Interface mutations in a nanobody designed against an Xre/MbcA/ParS-like antitoxin

The target is an antitoxin Xre/MbcA/ParS-like toxin-binding domain-containing protein from Gammaproteobacteria.

Target sequence: MNTVYSNRPVSEEVVAKALINTKKELELSNEVVGNIIGVNASTMSRIVKNGHIKNAKTLEASLLLIRVYRSLYAILGGSHEAMRHWLTSQNKHLHGIPILQLQEMVGLVNVVQYLDAMRGRA

Starting nanobody, numbered sequentially along the chain: QVQLQESGGGLVQPGGSLRLSCAASGFTSRIFAMGWFRQAPGKEREFVAASMSRLGSTNYADSVKGRFTISTDNAKNTVYLQMNSLNSGDTAVYYCAATTKINIRPTKPSDYAYWGQGTQVTVSS

This is the structural model for those sequences.
């Protein structure tokens, strides 16, 4: 095992990278992503800079947001404008605007479950 | 290339009204939010109002609620600020700002990447 891998868990770095990519590709502010994963905007800025997530609940919420992005990517054919439009538009099945719902823990789970059902008829 | 152009500033008496406009051009990504900030001499730039028109929402600083109304013409990428019941505390340079990032409450200057040159509003008796 090389020194880079032994200094911190690879999965935490992989999650941070995927979260930062999700934020970049969807053009989400630090405040919005922070609200979704349960940190303030300053902490989100440090995650973007340092590529590190230590808190287990933050990691779990990050994985859920990454899953939202991947589901939207698959459903909408990789069109980032279509994904951004979906996130910011009223959704009859979710009874609200998805990006607002994502910023509450129950809403994050509901959106994940909704998109999982749409993606694969899981 | 990206440009925000404010207009509509000027001198007005207390209790008067003024309407500011800001037109955006040169954006390659869709604008998510447009807003207004103001800066009085010797003070920090402060939030006035923002429109997140894709969300159908607006946000106002407490000091202007009920007196100022922000609106947009999305076809022209233009934001307006209707300022009523003006008082001396409203005297400042007013700046238009824009962001392409999704932010549901962009109330800080750091939330905005694009800025206009400013237009002076002076409320004087």
């Amino acid at each position: 095992m090389n020194t880079v891998y032994s200094n911190r868990p690879v999965s935490e770095e992989v999650v941070a990278k995927a979260l930062i990519n999700t934020k970049k590709e969807l053009e989400l502010s630090n405040e919005v992503v922070g609200n979704i994963i349960g940190v303030n905007a300053s902490t989100m800025s440090r995650i973007v800079k340092n590529g590190h997530i230590k808190n287990a609940k933050t990691l779990e919420a990050s994985l859920l947001l990454i899953r939202v992005y991947r589901s939207l990517y698959a459903i909408l054919g990789g069109s980032h404008e279509a994904m951004r439009h979906w996130l910011t538009s009223q959704n009859k099945h979710l009874h609200g605007i998805p990006i607002l719902q994502l910023q509450e823990m129950v809403g994050l789970v509901n959106v994940v479950q909704y998109l999982d059902a749409m993606r694969g008829r899981a | 290339q990206v440009q925000l152009q404010e207009s509509g500033g000027g001198l007005v008496q207390p209790g008067g009204s003024l309407r500011l406009s800001c037109a955006a051009s040169g954006f390659t990504s869709r604008i998510f939010a447009m807003g207004w900030f103001r800066q009085a001499p010797g003070k920090e730039r402060e939030f006035v109002a923002a429109s997140m028109s894709r969300l159908g929402s607006t946000n106002y600083a407490d000091s202007v609620k009920g007196r100022f109304t922000i609106s947009t013409d999305n076809a022209k990428n233009t934001v307006y600020l209707q300022m009523n019941s003006l008082n001396s505390g409203d005297t400042a340079v007013y700046y238009c700002a824009a962001t392409t990032k999704i932010n549901i409450r962009p109330t800080k200057p750091s939330d905005y990447a694009y800025w206009g040159q400013g237009t002076q509003v002076t409320v004087s008796s």

All structures and binding outcomes described here are computed predictions, with no affinity measurement behind them.

The first variant, p.Thr100Arg/p.Ile102His, ranks far worse than its parent, the starting nanobody. In the parent's CDR3, Thr100 hydrogen-bonds to target Glu27, while Ile102 pairs its backbone with target Glu27 and Ser29 and rests against Leu28, Arg84 and Thr88. The variant cannot be placed reliably. Two larger, polar side chains may disrupt this close fit, although their effects cannot be separated.

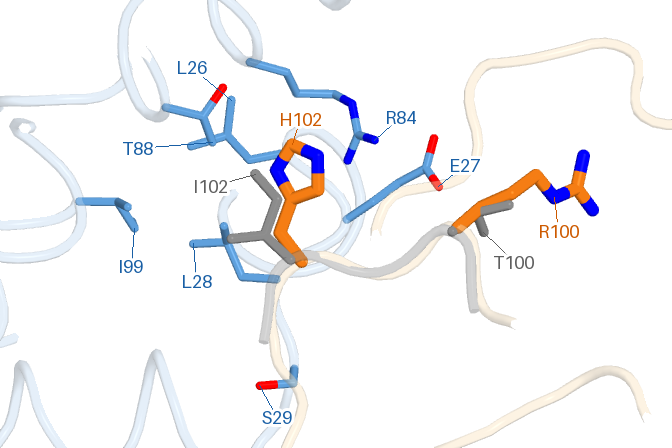
Mutations p.Thr100Arg/p.Ile102His on the parent's pose, with old side chains gray, new ones orange and target residues, including Glu27, Leu28 and Arg84, blue. Dashes in these pictures mark polar contacts in a single prediction; a bond that most other predictions lack is treated as absent in the text.

In CDR1, p.Ser29Glu is predicted to diminish binding sharply. Binder Ser29 only grazes target Glu27, and the variant has no dependable binding mode. Repulsion between the two glutamates is a plausible cause.

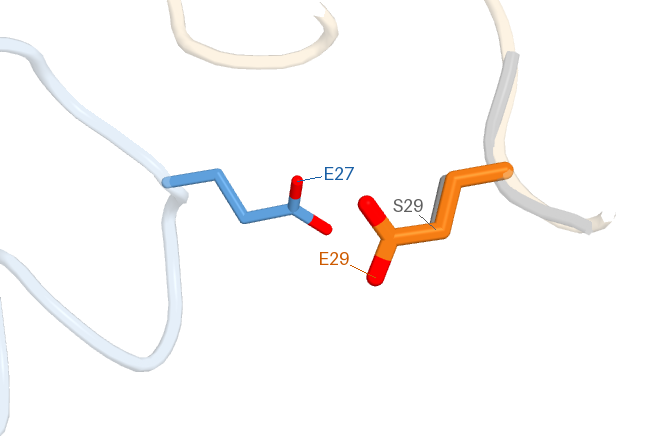
Mutation p.Ser29Glu on the parent's pose, beside target Glu27.

The single mutation p.Ile102Thr is expected to hurt. The nanobody adopts another pose, in which Thr102 lacks the backbone pairing and merely brushes target Ile97 and Leu100. Threonine retains isoleucine's branching but is smaller and polar, suggesting that hydrophobic packing helps hold this loop in place.

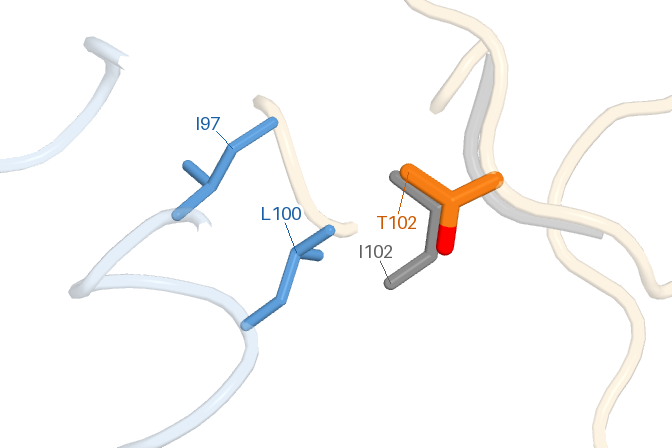
Mutation p.Ile102Thr near target Ile97 and Leu100, with the parent overlaid on the new pose.

Variant p.Arg30Gly/p.Arg54Thr/p.Ile104Pro ranks much worse. Binder position 54 loses its salt bridge to target Glu81, and Pro104 keeps isoleucine's contact with target Leu100 but not Gln103. Binder Ile102 gains packing with target Ile99 but loses a hydrogen bond to Ser29. Gly30, replacing a loosely engaged arginine, adds a backbone hydrogen bond to target Arg84, apparently too little to compensate.

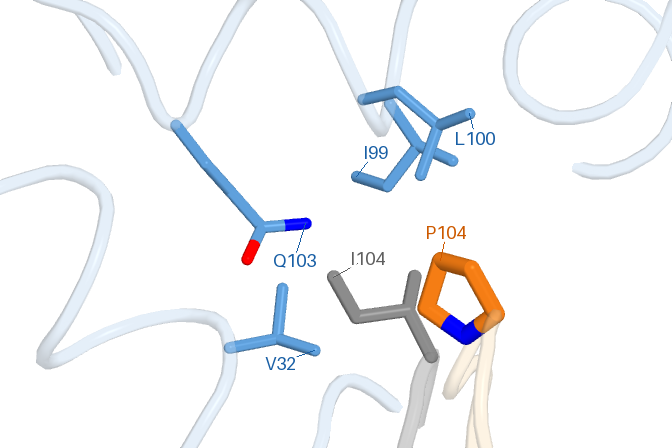
Mutation p.Ile104Pro with target Val32, Ile99, Leu100 and Gln103.

Combining p.Lys101Arg/p.Ile104Phe/p.Arg105Lys is expected to hurt severely. In the parent, Lys101 lies against target Glu27, Ile104 meets target Leu100 and Gln103, and Arg105 forms a salt bridge with target Glu31. No trustworthy complex emerges for the variant. Since the charges are conserved, side-chain shape or bulk may be responsible.

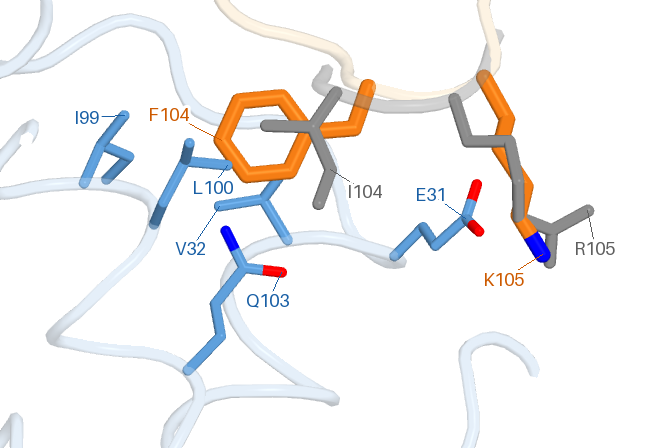
Mutations p.Ile104Phe/p.Arg105Lys near target Glu31, Leu100 and Gln103.

Variant p.Leu55Ile/p.Asn103Gly/p.Arg105Ile is predicted to diminish binding greatly. Ile55 preserves leucine's contacts with target Thr88 and Ile97, but Gly103 only skims target Ser29, where asparagine packed, and Ile105 cannot pair with target Glu31. Binder Arg54 also loses its salt bridge, and Ile104 its contact with target Leu100, so the damage appears distributed.

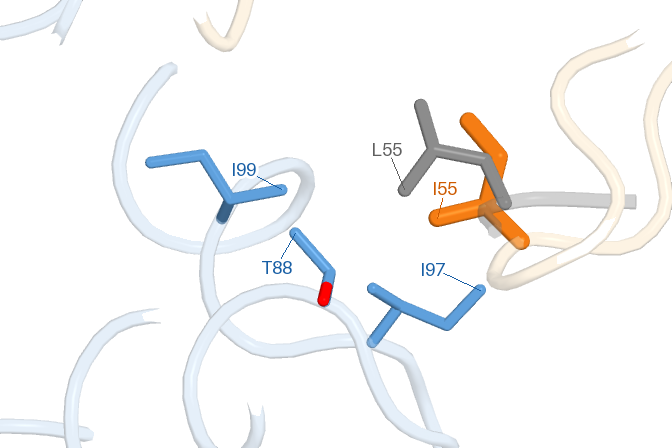
Mutation p.Leu55Ile with target Thr88, Ile97 and Ile99.

With p.Thr100Val/p.Asn103Asp/p.Arg105Tyr, the design ranks worse. Val100 keeps the backbone bond to target Arg84 but has no hydroxyl for Glu27. Asp103 gains a hydrogen bond to target Ser29, yet brings negative charge near target Glu31 just as Tyr105 removes the salt bridge there. The salt bridge from binder Arg54 disappears too.

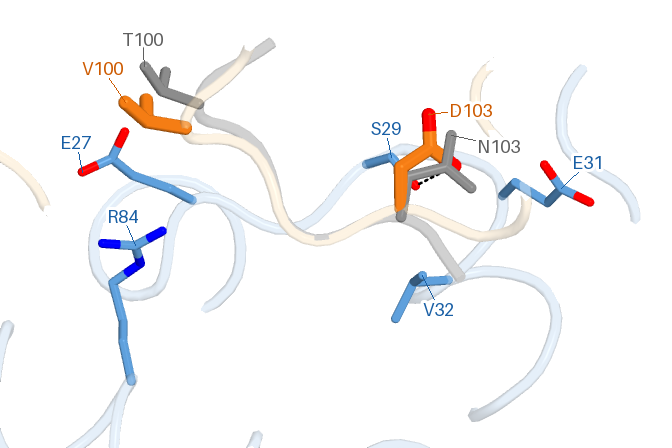
Mutations p.Thr100Val/p.Asn103Asp among target Glu27, Ser29, Glu31 and Arg84.

Mutation p.Ile102Leu is expected to hurt badly. Isoleucine's packing and backbone pairing give way to an uncertain placement. Leucine has the same size and similar hydrophobicity, so the site around target Leu28 and Thr88 probably selects for shape as well.

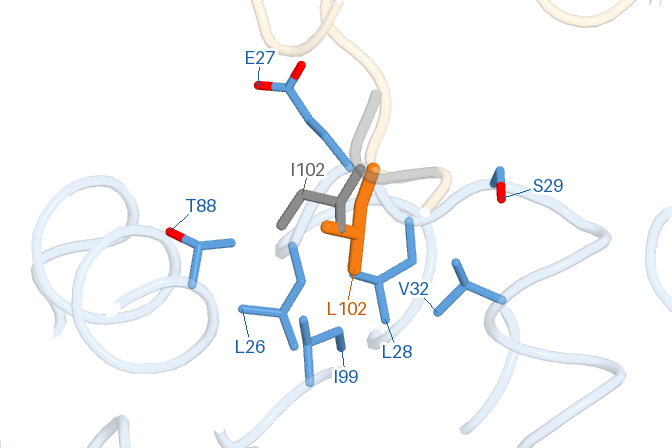
Mutation p.Ile102Leu on the parent's pose, near target Leu28, Thr88 and Ile99.

At the adjacent position, p.Asn103Arg ranks far worse. The parent's asparagine sits against target Ser29, whereas the arginine variant yields no convincing pose. A long side chain may not fit here, despite the opposite charge of nearby target Glu31.

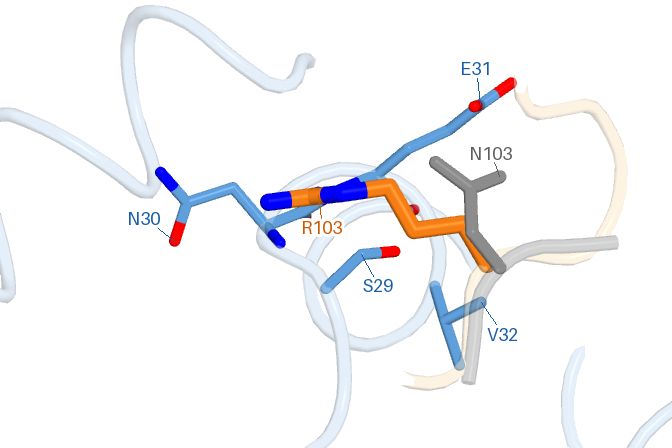
Mutation p.Asn103Arg on the parent's pose, beside target Ser29 through Val32.

Mutation p.Ile104Thr is predicted to boost binding, and this variant becomes the parent. Threonine retains the contact with target Leu100 and gives up that with Gln103. A smaller, polar residue may suit this spot, but the contacts alone do not explain the gain.

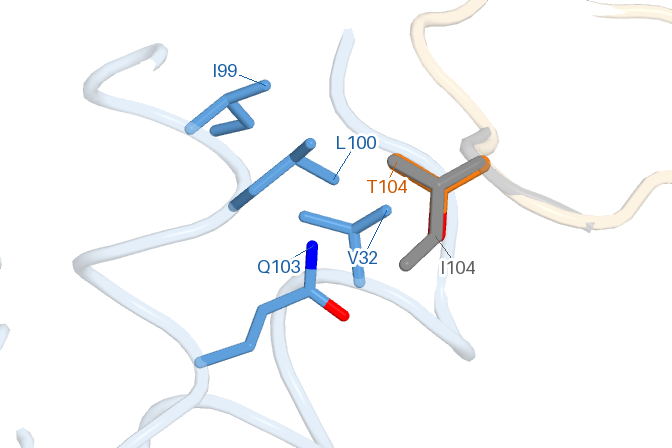
Mutation p.Ile104Thr with target Val32, Ile99, Leu100 and Gln103.

Adding p.Gly56Arg/p.Lys101Thr/p.Asn103Ser is expected to help, and all three are carried forward. Lys101 lay against target Glu27, close to the like charge of Lys23; Thr101 instead meets target Leu28 and Ser29, plausibly relieving repulsion. Ser103 touches target Ser29 more lightly than asparagine, and position 56 has no stable contact before or after. Binder Arg30 gains a backbone bond to target Arg84 and Arg54 settles against target His85, while Thr104 leaves target Leu100. No single mutation can be credited.

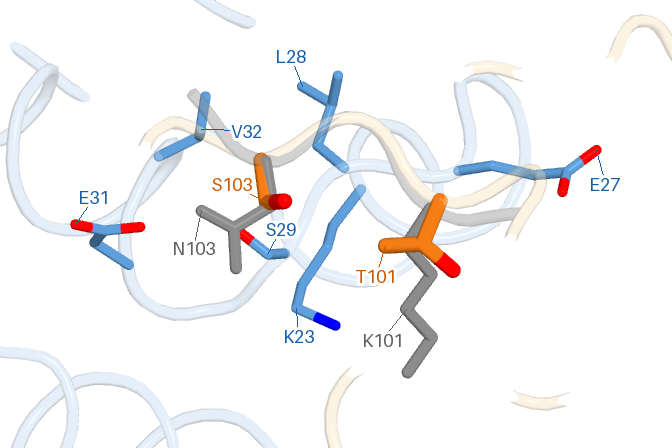
Mutations p.Lys101Thr/p.Asn103Ser near target Lys23, Glu27, Leu28 and Ser29.

The CDR2 variant p.Met52Ile/p.Ser53Pro ranks better and becomes the parent. Neither position steadily contacts the target in either design, so the effect is probably indirect, perhaps through loop shape. Binder Arg30 trades its backbone bond to target Arg84 for a salt bridge with Glu27, though it now lies near Arg84's positive charge. Ser103 gains a hydrogen bond to target Glu31, and Arg54 loses one to target His85.

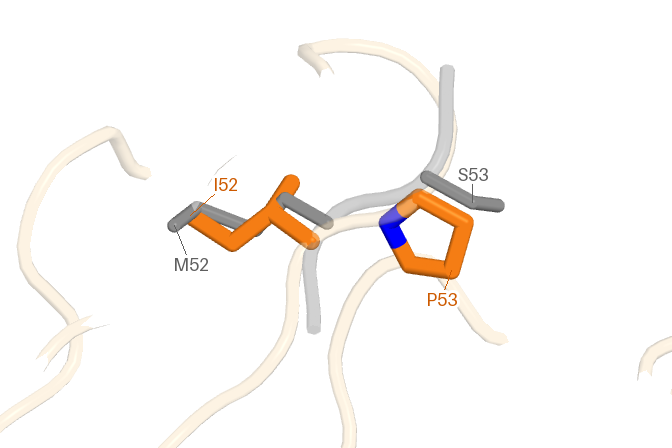
Close-up of binder mutations p.Met52Ile/p.Ser53Pro.

Variant p.Arg30Ile/p.Leu55Gly is predicted to diminish binding substantially. Ile30 makes backbone hydrogen bonds to target Glu81 and Arg84 but forfeits arginine's salt bridges to Glu27 and Glu81. Gly55 loses leucine's packing against target Ile97 and Leu100, and binder Ser103 and Thr104 each lose a bond to target Glu31. New hydrogen bonds from binder Ser29 and Arg54 seem unable to offset these losses.

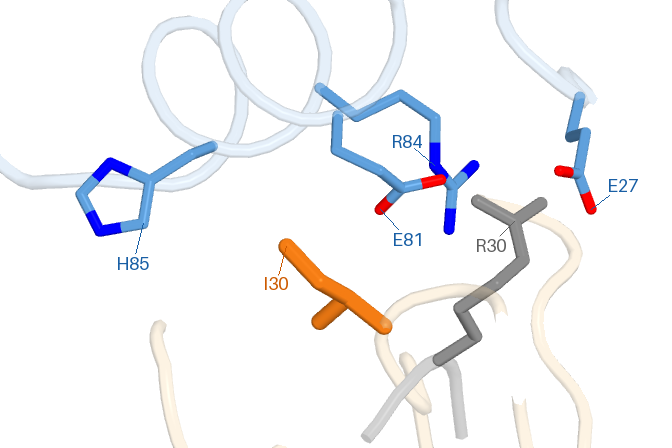
Mutation p.Arg30Ile with target Glu27, Glu81, Arg84 and His85.

The CDR3 variant p.Ile102Thr/p.Ser103Ala/p.Thr104Pro ranks far worse, and its position on the target is unresolved. The parent's Ser103 and Thr104 both hydrogen-bond to target Glu31. Alanine and proline lack hydroxyls, and proline has no backbone NH, which probably compounds the cost already seen for Thr102.

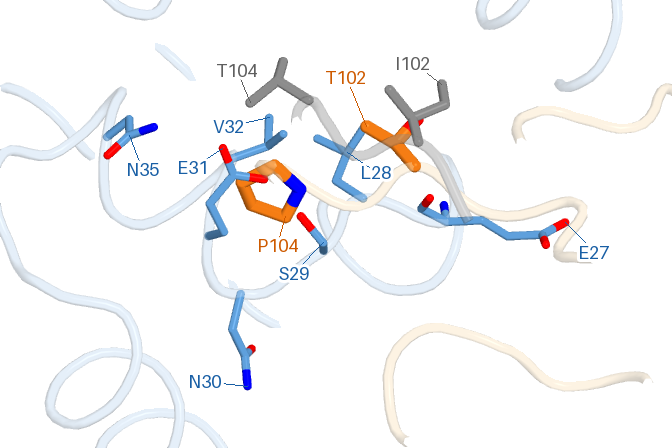
Mutations p.Ile102Thr/p.Thr104Pro on the parent's pose, near target Leu28, Ser29 and Glu31.

Introducing p.Thr100Ser/p.Ile102Ala is expected to hurt greatly. Ser100 keeps the backbone bond to target Arg84 but loses the bond to Glu27. Ala102 retains backbone pairing but none of isoleucine's packing, suggesting that pairing alone is insufficient. Binder Arg30 also loses its hold on target Glu81, and Leu55 on target Leu100.

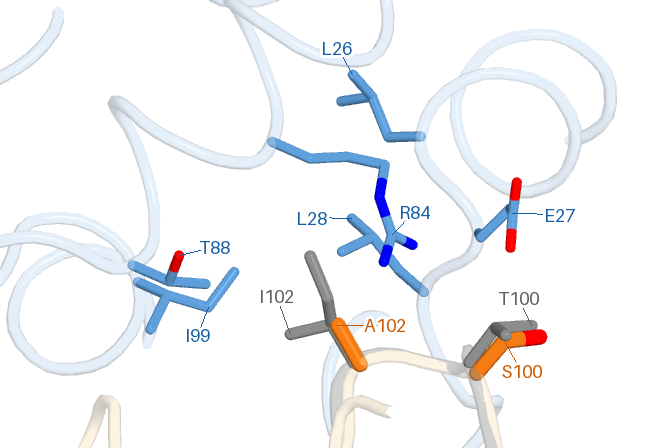
Mutations p.Thr100Ser/p.Ile102Ala among target Glu27, Leu28, Arg84 and Thr88.

Variant p.Arg54Ser/p.Ile102Val ranks worse. Ser54 still touches target Thr88 but lacks arginine's hydrogen bonds to His85, Thr88 and Ser89. Val102 preserves most of isoleucine's contacts, except packing against target Arg84. Binder Arg30 exchanges its salt bridges for a hydrogen bond to target Thr88. Either mutation could be responsible.

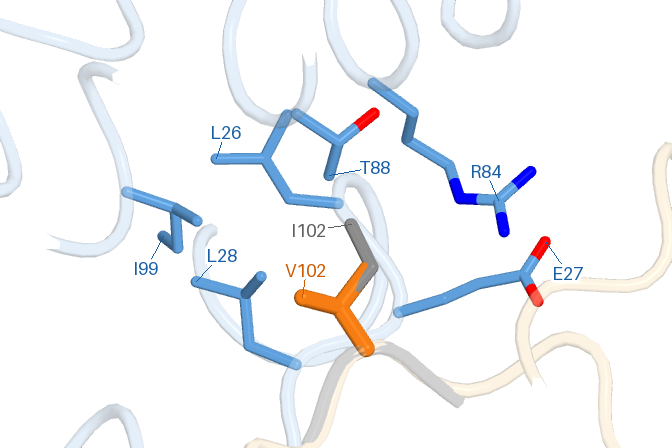
Mutation p.Ile102Val with target Leu28, Arg84 and Thr88.

The pair p.Thr101Asp/p.Ile102Ser is predicted to diminish binding steeply, leaving no reliable model of the complex. Both parent residues lie against target Leu28. Serine probably sacrifices hydrophobic packing, while aspartate may be repelled by target Glu27.

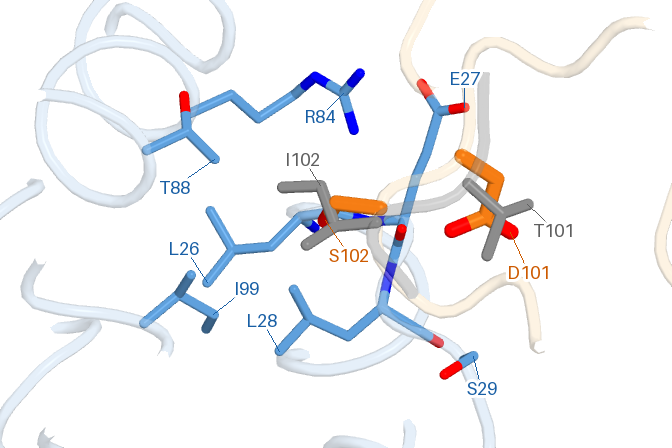
Mutations p.Thr101Asp/p.Ile102Ser on the parent's pose, near target Glu27, Leu28 and Ser29.

The best design carries p.Met52Ile/p.Ser53Pro/p.Gly56Arg/p.Lys101Thr/p.Asn103Ser/p.Ile104Thr. It ranks far better than the starting nanobody, and its interface is modelled with confidence.

Final sequence: QVQLQESGGGLVQPGGSLRLSCAASGFTSRIFAMGWFRQAPGKEREFVAASIPRLRSTNYADSVKGRFTISTDNAKNTVYLQMNSLNSGDTAVYYCAATTTISTRPTKPSDYAYWGQGTQVTVSS

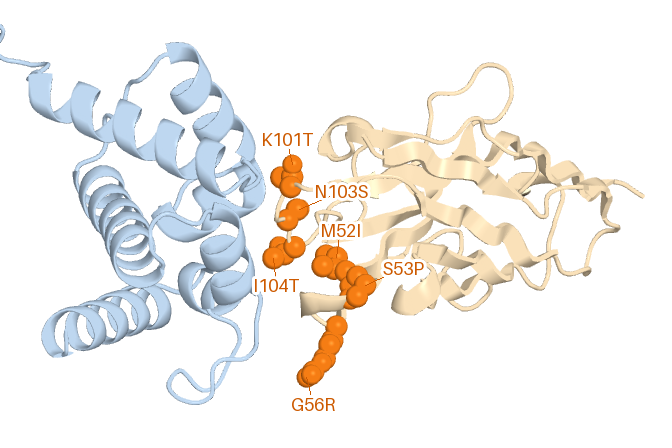
The final complex, with the target pale blue, the binder pale orange and side chains that differ from the start as orange spheres.

The predictions favor a binder whose CDR3 backbone pairs with target Glu27 and Ser29, anchored by Ile102 against target Leu28, Arg84 and Thr88. Small hydroxyl-bearing residues suit the flanking positions: Thr100 bonds to target Glu27, Thr101 rests on target Leu28 and Ser29, and Ser103 and Thr104 bond to target Glu31. Outside CDR3, the favored design uses a positive Arg30 to bridge target Glu27 and Glu81, and a long hydrogen-bond donor, Arg54, to reach target His85, Thr88 and Ser89. Hydrophobic Phe32 covers target Thr88, and Leu55 covers target Ile97 and Leu100, while the Ile52 and Pro53 pair appears to help indirectly.

The predictions disfavor every tested replacement of binder Ile102, even leucine, as well as glutamate at binder position 29 and arginine at 103. Proline at 104 and removal of Arg30 or Arg54 also look best avoided, although that evidence comes only from combined mutations.